# A nanobody against glutamyl-tRNA amidotransferase

## The starting design and how it sits

The starting design is a nanobody (VHH) that meets a helical surface of its target with all three CDR loops. The target is a glutamyl-tRNA amidotransferase from the Bacteroidota/Chlorobiota group, possibly just one domain of it.

Target sequence: MLIETIRKDMQKAKMAKETVKANLLSTLYAEIFTQSKSGKEMTEDDEFKIIRKFIKNADDTIALGVSEEAVTKLNEEKKILEAYLPAQLSKEKIEEIITSLVAEGKTMKEIMPYFKENHNGLYDGRMVSEIVKAKTA

Starting nanobody: QVQLVESGGGLVQPGGSLRLSCAASGSFGKSLYAGWYRQAPGEQRESVASMNSLGNIDYADSVKGRFTISRDNAKNTVALQMNSLKPEDTAVYYCHAVYLDGDDLYEYWGQGTQVTVSS

This is the structural model for those sequences.
Amino acid sequence: MLIETIRKDMQKAKMAKETVKANLLSTLYAEIFTQSKSGKEMTEDDEFKIIRKFIKNADDTIALGVSEEAVTKLNEEKKILEAYLPAQLSKEKIEEIITSLVAEGKTMKEIMPYFKENHNGLYDGRMVSEIVKAKTA
Amino acid sequence: QVQLVESGGGLVQPGGSLRLSCAASGSFGKSLYAGWYRQAPGEQRESVASMNSLGNIDYADSVKGRFTISRDNAKNTVALQMNSLKPEDTAVYYCHAVYLDGDDLYEYWGQGTQVTVSS
């Protein structure tokens, strides 16, 4: 579970006196801990959703128009958070998957749900749509 | 040990307002998480509003635009302003806080305050 990795990374950041990272990971650890007490078993996907929410909150704060110093700190925090998420599928890998699905006779209506069901959160939906259009034209 | 004590609950007409307050024996400024949960009869406890040490505030969809969480560091309280109350808001409301002590998390709950929205 990601919560234990985050706890260990929090400890390392505290020992290294990396204040931004230590504060960020302490807060993330507390959020995952709090949600794990809900009575339903927490999955790794649930942990990823929390991390994505933290990233979204940072983006929303930047969009409100904050100081340059605050933007720098928020981007540092986002970079730390993004390291816990699964790697995004490359364009090349997306093309490979779509090519295979088209060879099976799949259409846009079948390919878009395939990505949602099998690679949720790992791809740019606009990129997938554009590649499908290119390969089925 | 941190003690949390809620106040401000009561009976109110639909469309009315209440302000809940939570006092803590320890500083809310040192908490990683502070918030409000509620539990209606026969239901599971649910998050209503929260704030964390990064400054993020979060609300349940059912209360967005009607409820506001705030913190008063001088009084060491966390408050929940509840406007446009509906019968569906009837529940026991609990104050919740999470602290880090060393490398371990500790969570604390108040005893709860009853909110009843009825004509």

Numbering runs sequentially along each chain and follows no antibody scheme. All structures and binding outcomes here are computed predictions, not measurements.

In CDR1, Leu32 rests against target Ser26 and Ala30, and Tyr33 against target Thr34. In CDR2, Asn52, Ser53 and Leu54 gather around target Thr27, while Asp58 forms a salt bridge with target Lys53. CDR3 lays Leu100 on target Met10 and Leu105 on target Tyr29, Ala30 and Phe33. Between those leucines, Gly102, Asp103 and Asp104 make polar contacts with target Arg7, Gln11 and Lys14.

Each mutant is made from, and compared with, the template, meaning the best design so far. All changes are in the binder.

## CDR3 and the target's Phe33 face

The binder is altered by Tyr33 to Trp, Asp104 to Pro and Leu105 to Tyr. Its predicted grip on the target is thereby greatly loosened. The mutant cannot be placed reliably, so its contacts are unknown. Proline cannot keep the salt bridge to target Arg7, and the larger rings may be hard to fit, but no single change can be blamed. The starting design remains the template.

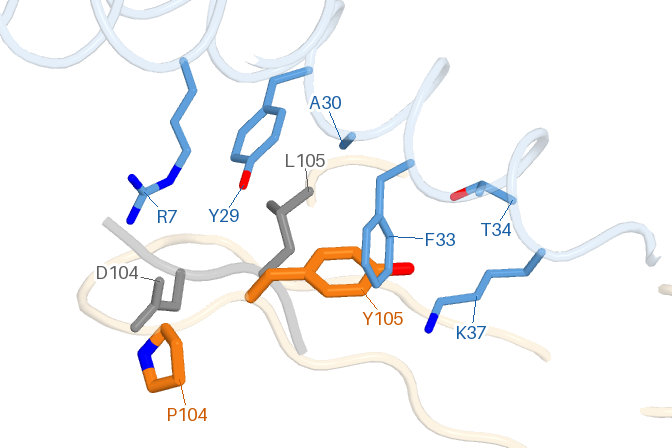
Leu105 to Tyr and Asp104 to Pro, laid onto the earlier pose near target Arg7, Tyr29, Ala30 and Phe33, with old side chains gray, new ones orange and target residues blue. In every panel, a dashed line is a polar contact in that particular model; the discussion ignores those that don't recur across predictions.

Changing Val98 to Phe, Leu100 to Arg and Glu107 to Trp is a predicted loss for binding. The nanobody adopts a different pose, with Phe98 against target Glu31 and Phe54, and Trp107 against target Phe54 and Asn57. Arg100 gives up the leucine's contact with target Met10 and only grazes target Gln35. The new aromatic contacts apparently do not repay the move, and the template stays.

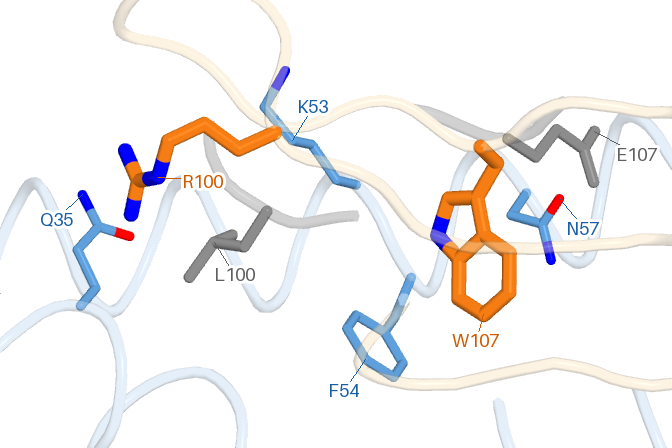
Glu107 to Trp and Leu100 to Arg, with the old binder laid onto the new pose, near target Gln35, Lys53, Phe54 and Asn57.

## CDR1 and the helix from target Asn23 to Thr34

Computed for Lys30 to Arg, Leu32 to Glu and Ser53 to Ala: tighter binding to the target. Where Lys30 has no lasting contact, Arg30 lies against target Asn23 and hydrogen-bonds to target Ser26 and Thr27. Glu32 keeps the leucine's packing and adds hydrogen bonds to the same serine and threonine, including the threonine's backbone. Ala53 loses the bond to target Thr27, while Val98 settles against target Phe33. Long polar side chains seem to suit this hydroxyl-bearing patch, though the credit cannot be divided. This mutant becomes the template.

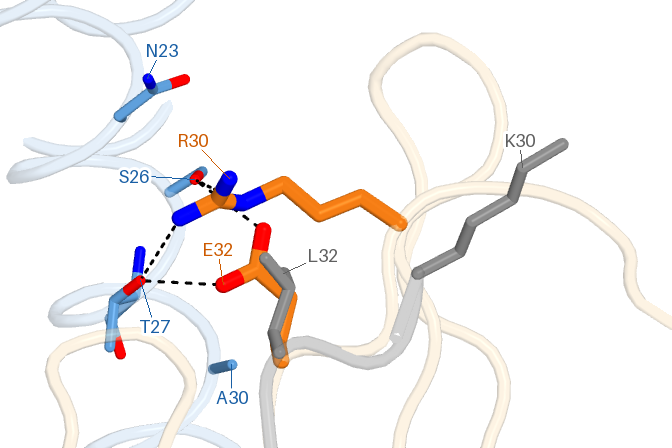
Leu32 to Glu and Lys30 to Arg beside target Asn23, Ser26, Thr27 and Ala30.

The next mutant changes Arg30 to Thr. Predicted outcome: loss of affinity. The arginine's contacts with target Asn23, Ser26 and Thr27 disappear, and threonine replaces none of them. This lone change shows that Arg30 contributes in the model, probably through its reach and its branched hydrogen-bonding tip. Arg30 is kept.

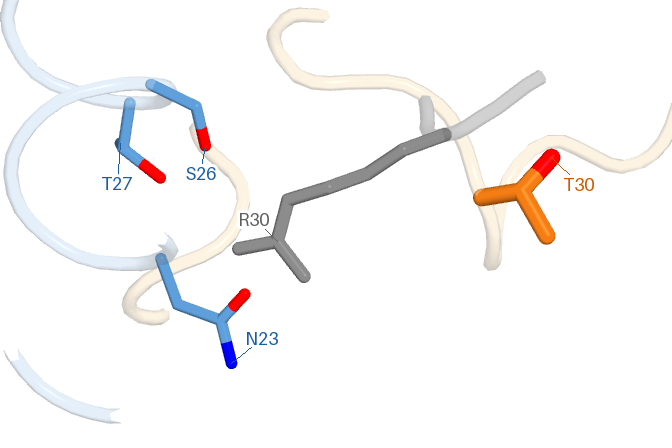
Arg30 to Thr near target Asn23, Ser26 and Thr27.

What Tyr33 to Arg does to predicted binding is strengthen it. Arginine preserves the tyrosine's contact with target Thr34 and adds a salt bridge to target Glu31. The likely benefit is that one side chain now offers both a stalk for packing and a complementary charge. Arg33 joins the template.

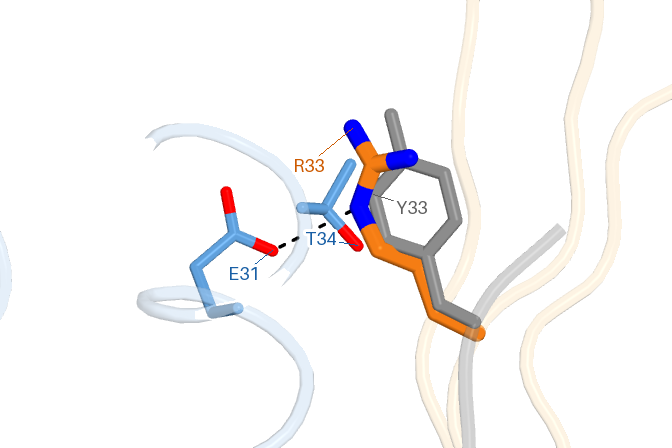
Tyr33 to Arg beside target Glu31 and Thr34.

Note on Ser31 to Leu and Ala34 to Val: predicted binding goes up. Neither position holds a consistent contact with the target before or after, so the contacts do not explain the gain. An effect on the shape of CDR1 is possible. Both changes are carried forward.

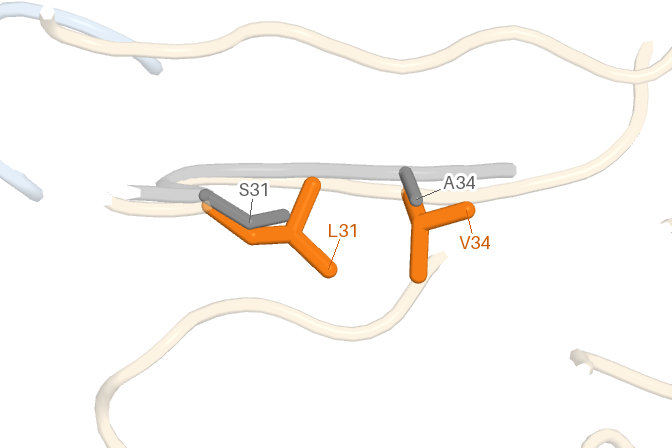
Ser31 to Leu and Ala34 to Val, with no target residue close enough to draw.

## Polar contacts across the loops

Glu32 to His and Asp104 to Tyr are introduced together, and the modelled grip becomes much looser. His32 still touches target Ser26 and bonds to target Thr27, but lacks the glutamate's other hydrogen bonds and its contact with target Ala30. Tyr104 merely brushes target Arg7, where aspartate forms a salt bridge. Arg30 also loses its bond to target Ser26, and Asp103 its backbone bond to target Arg7. With both loops affected, either change could be responsible, and neither is kept.

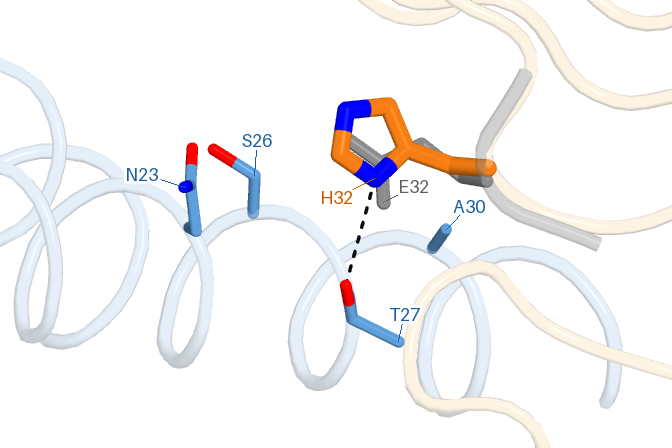
Glu32 to His near target Asn23, Ser26, Thr27 and Ala30.

The pairing of Asp58 to His with Val98 to Pro is a large computed loss for binding. No dependable pose emerges. Histidine removes the negative charge facing target Lys53, and proline may distort CDR3 where valine meets target Phe33, but both explanations are conjecture. The template is unchanged.

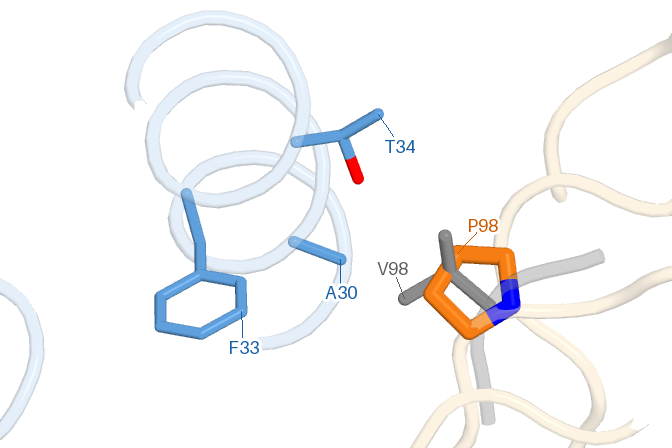
Val98 to Pro near target Ala30, Phe33 and Thr34.

Computed for Arg30 to Ala, Glu32 to Gln and Leu100 to Val: far weaker binding. Ala30 lets go of target Asn23 and Ser26. Gln32 lies against target Ser26, Thr27 and Ala30 without the glutamate's hydrogen bonds. Val100 keeps target Met10 and also touches target Ser26 and Tyr29. Elsewhere, Asp103 trades its backbone bond to target Arg7 and its salt bridge to target Lys14 for a salt bridge to that arginine. Added packing seems a poor substitute for the CDR1 hydrogen bonds, and the mutant is dropped.

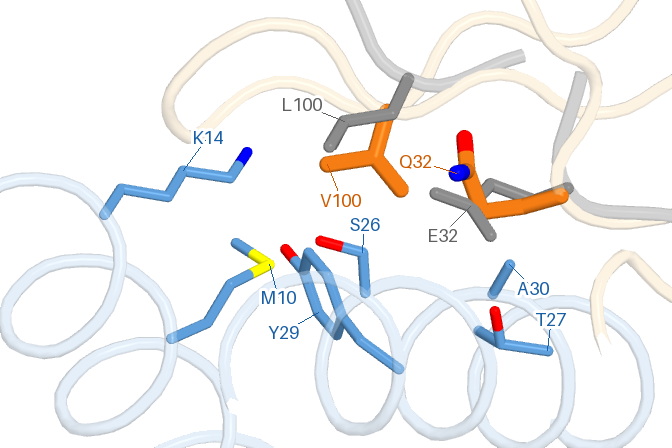
Glu32 to Gln and Leu100 to Val among target Met10, Ser26, Thr27, Tyr29 and Ala30.

## The CDR3 tip and target Arg7 to Lys14

Leu105 to Tyr is tried on its own. Predicted outcome: reduced affinity. Tyrosine retains the leucine's contacts with target Tyr29, Ala30 and Phe33, reaches target Met10, and hydrogen-bonds to the side chain and backbone of target Ser26. However, Arg30 loses its bond to that serine, Leu100 leaves target Met10, and Asp103 loses its bond to target Gln11. The ring appears to gain contacts at its neighbours' expense, so Leu105 stays.

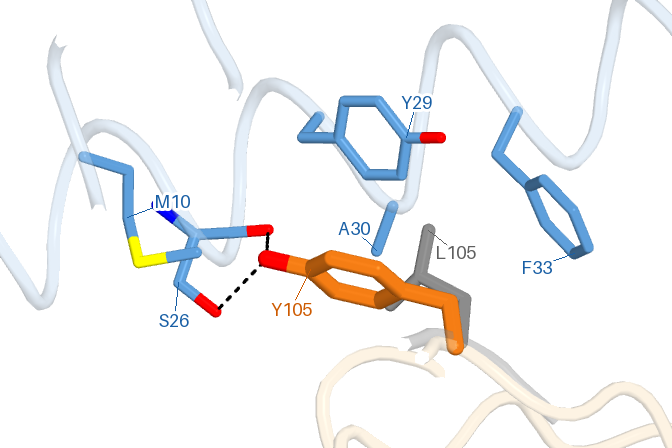
Leu105 to Tyr among target Met10, Ser26, Tyr29, Ala30 and Phe33.

The combined effect of Val98 to Met, Asp103 to Ser and Glu107 to Thr is to weaken predicted binding. Met98 touches target Ala30 as well as target Phe33, while Thr107 loses the glutamate's contact with that ring. Ser103 preserves the hydrogen bonds to target Arg7 and Gln11 but cannot form the salt bridge to target Lys14. The missing charge is one plausible cause, and the template stands.

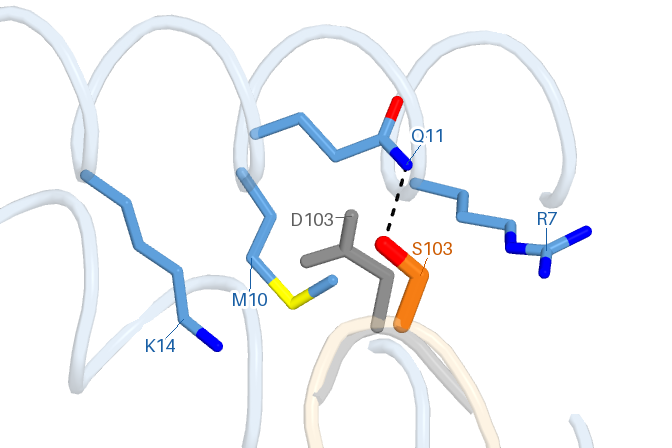
Asp103 to Ser near target Arg7, Met10, Gln11 and Lys14.

Note on Arg30 to Asn, Leu105 to Phe and Glu107 to Asp: computed binding goes down. Asn30, like the other short replacements, fails to engage the target. Phe105 shifts toward target Met10 and Ser26, keeping target Tyr29 but leaving target Ala30 and Phe33. As with tyrosine there, Asp103 loses its bond to target Gln11. Asp107 gains a salt bridge to target Lys37, which seemingly cannot offset the losses. None of the changes is retained.

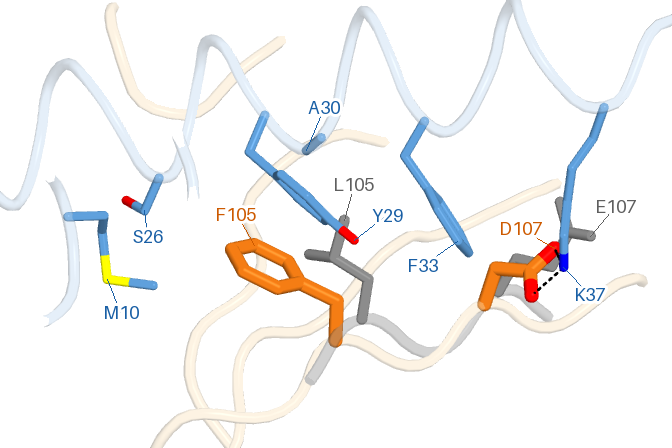
Leu105 to Phe and Glu107 to Asp near target Met10, Ser26, Tyr29, Phe33 and Lys37.

The binder receives Leu100 to Phe and Asp104 to Glu, and its predicted hold loosens. Phe100 keeps target Met10 and adds target Tyr29, and Glu104 still pairs with target Arg7. Yet Val98 comes away from target Phe33, and Asp103 from target Gln11. The larger side chains may nudge the loop out of position, so the template keeps Leu100 and Asp104.

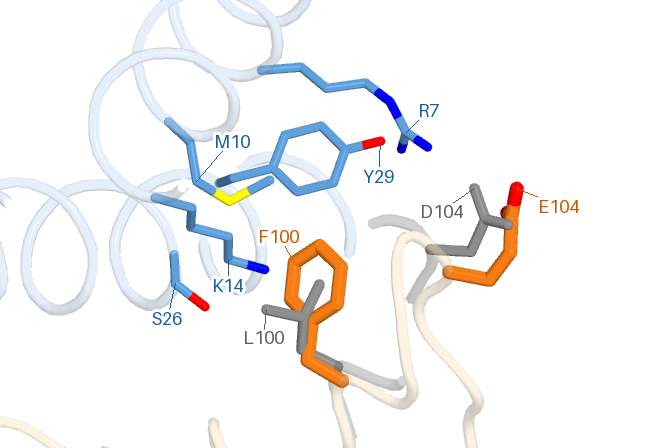
Leu100 to Phe and Asp104 to Glu near target Arg7, Met10, Lys14 and Tyr29.

Asn52 to Ser with Asp103 to Lys is a modelled loss for binding. Ser52 hardly reaches target Thr27, against which the asparagine rests. Lys103 still touches target Gln11 but makes none of the aspartate's hydrogen bonds or its salt bridge. A positive charge probably sits poorly beside target Arg7 and Lys14, although its effect is not isolated. The template is retained.

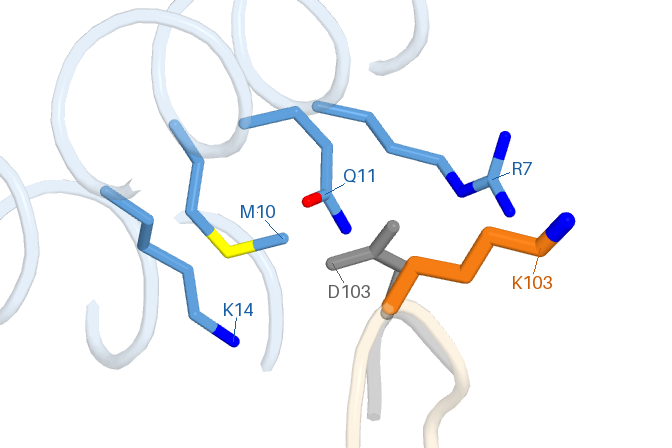
Asp103 to Lys near target Arg7, Met10, Gln11 and Lys14.

Computed for Val98 to Ile, Leu100 to Pro and Asp104 to Glu: much weaker binding. Ile98 only skims target Phe33 and its neighbours, Pro100 leaves target Met10, and this time Glu104 misses target Arg7. Asp103 loses its links to target Arg7 and Lys14, and Arg30 its bond to target Ser26. Since Glu104 can form the salt bridge in another mutant, a reshaped loop, perhaps due to proline, is a reasonable suspect. The changes are discarded.

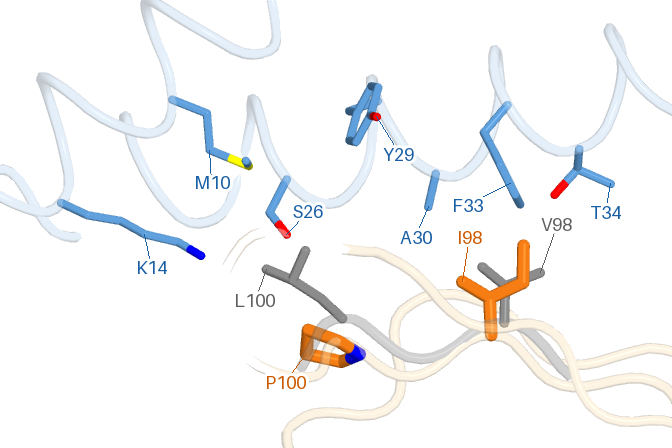
Val98 to Ile and Leu100 to Pro near target Met10, Tyr29, Ala30, Phe33 and Thr34.

## CDR1 and neighbouring positions

Another mutant carries Glu32 to Asp and His96 to Phe. Predicted outcome: a steep loss of affinity. Its position on the target is too uncertain to read contacts from. Aspartate keeps the charge but may be too short to bond to target Ser26 and Thr27. His96 only grazes target Thr34, though replacing it could still disturb the base of CDR3. The template stays as it is.

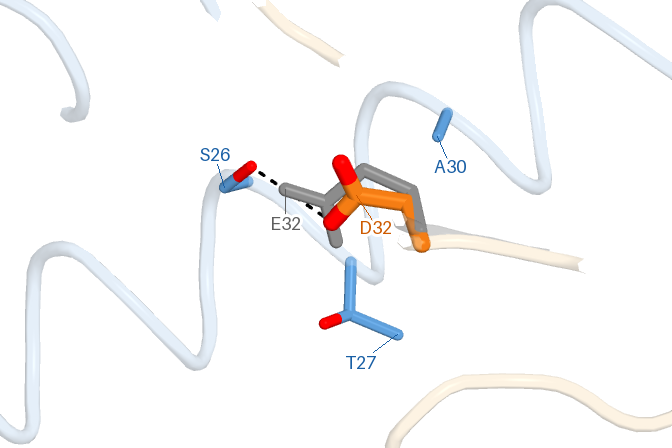
Glu32 to Asp near target Ser26, Thr27 and Ala30.

What Arg30 to His, Arg33 to Phe and Asp58 to Tyr do to modelled binding is weaken it greatly. His30 drops the bonds to target Asn23 and Ser26. Phe33 lies against target Glu31 and Thr34 without a salt bridge, and Tyr58 scarcely meets target Lys53, the aspartate's partner. Rings seem poor stand-ins for these charged side chains, and the mutant is set aside.

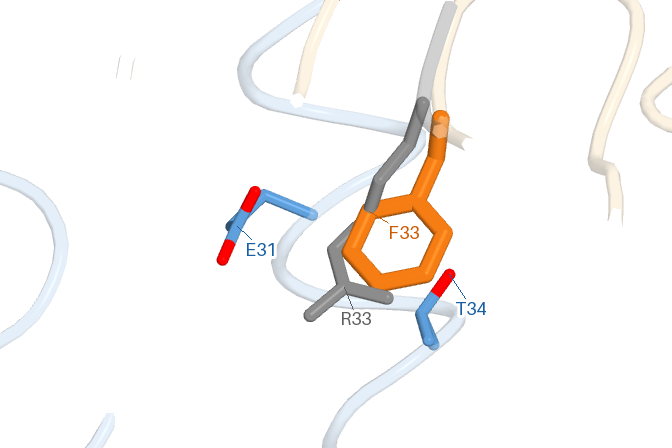
Arg33 to Phe beside target Glu31 and Thr34.

## What the target wants from a binder

The best design carries Lys30 to Arg, Ser31 to Leu, Leu32 to Glu, Tyr33 to Arg, Ala34 to Val and Ser53 to Ala. It has a confidently modelled interface and is predicted to bind far better than the starting design.

Final nanobody: QVQLVESGGGLVQPGGSLRLSCAASGSFGRLERVGWYRQAPGEQRESVASMNALGNIDYADSVKGRFTISRDNAKNTVALQMNSLKPEDTAVYYCHAVYLDGDDLYEYWGQGTQVTVSS

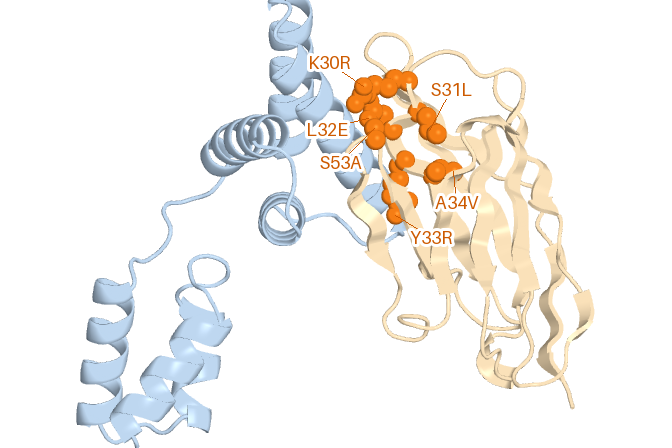
The whole final complex, with the target pale blue, the binder pale orange and side chains that differ from the start as orange spheres.

The predictions favor long, charged side chains in CDR1: Arg30 and Glu32 for hydrogen bonding around target Asn23, Ser26 and Thr27, and Arg33 for target Glu31. Leu31 and Val34 help as a pair, for reasons the contacts do not show. In CDR2, the favored design keeps Asn52 and Leu54 against target Thr27, Asn56 bonded to target Asn57, and Asp58 opposite target Lys53.

In CDR3, the predictions favor aliphatic side chains of moderate size, with Val98, Leu100 and Leu105 covering target Met10, Tyr29, Ala30 and Phe33. Acidic Asp103 and Asp104 complement the patch formed by target Arg7, Gln11 and Lys14.

The clearest things to avoid, each predicted from a lone change, are a short side chain at binder position 30 and tyrosine at 105. Combined changes also argue, less firmly, against replacing Glu32, removing the acids at 58, 103 and 104, or adding prolines or bulky rings to CDR3. Extra contacts at one position can cost its neighbours theirs.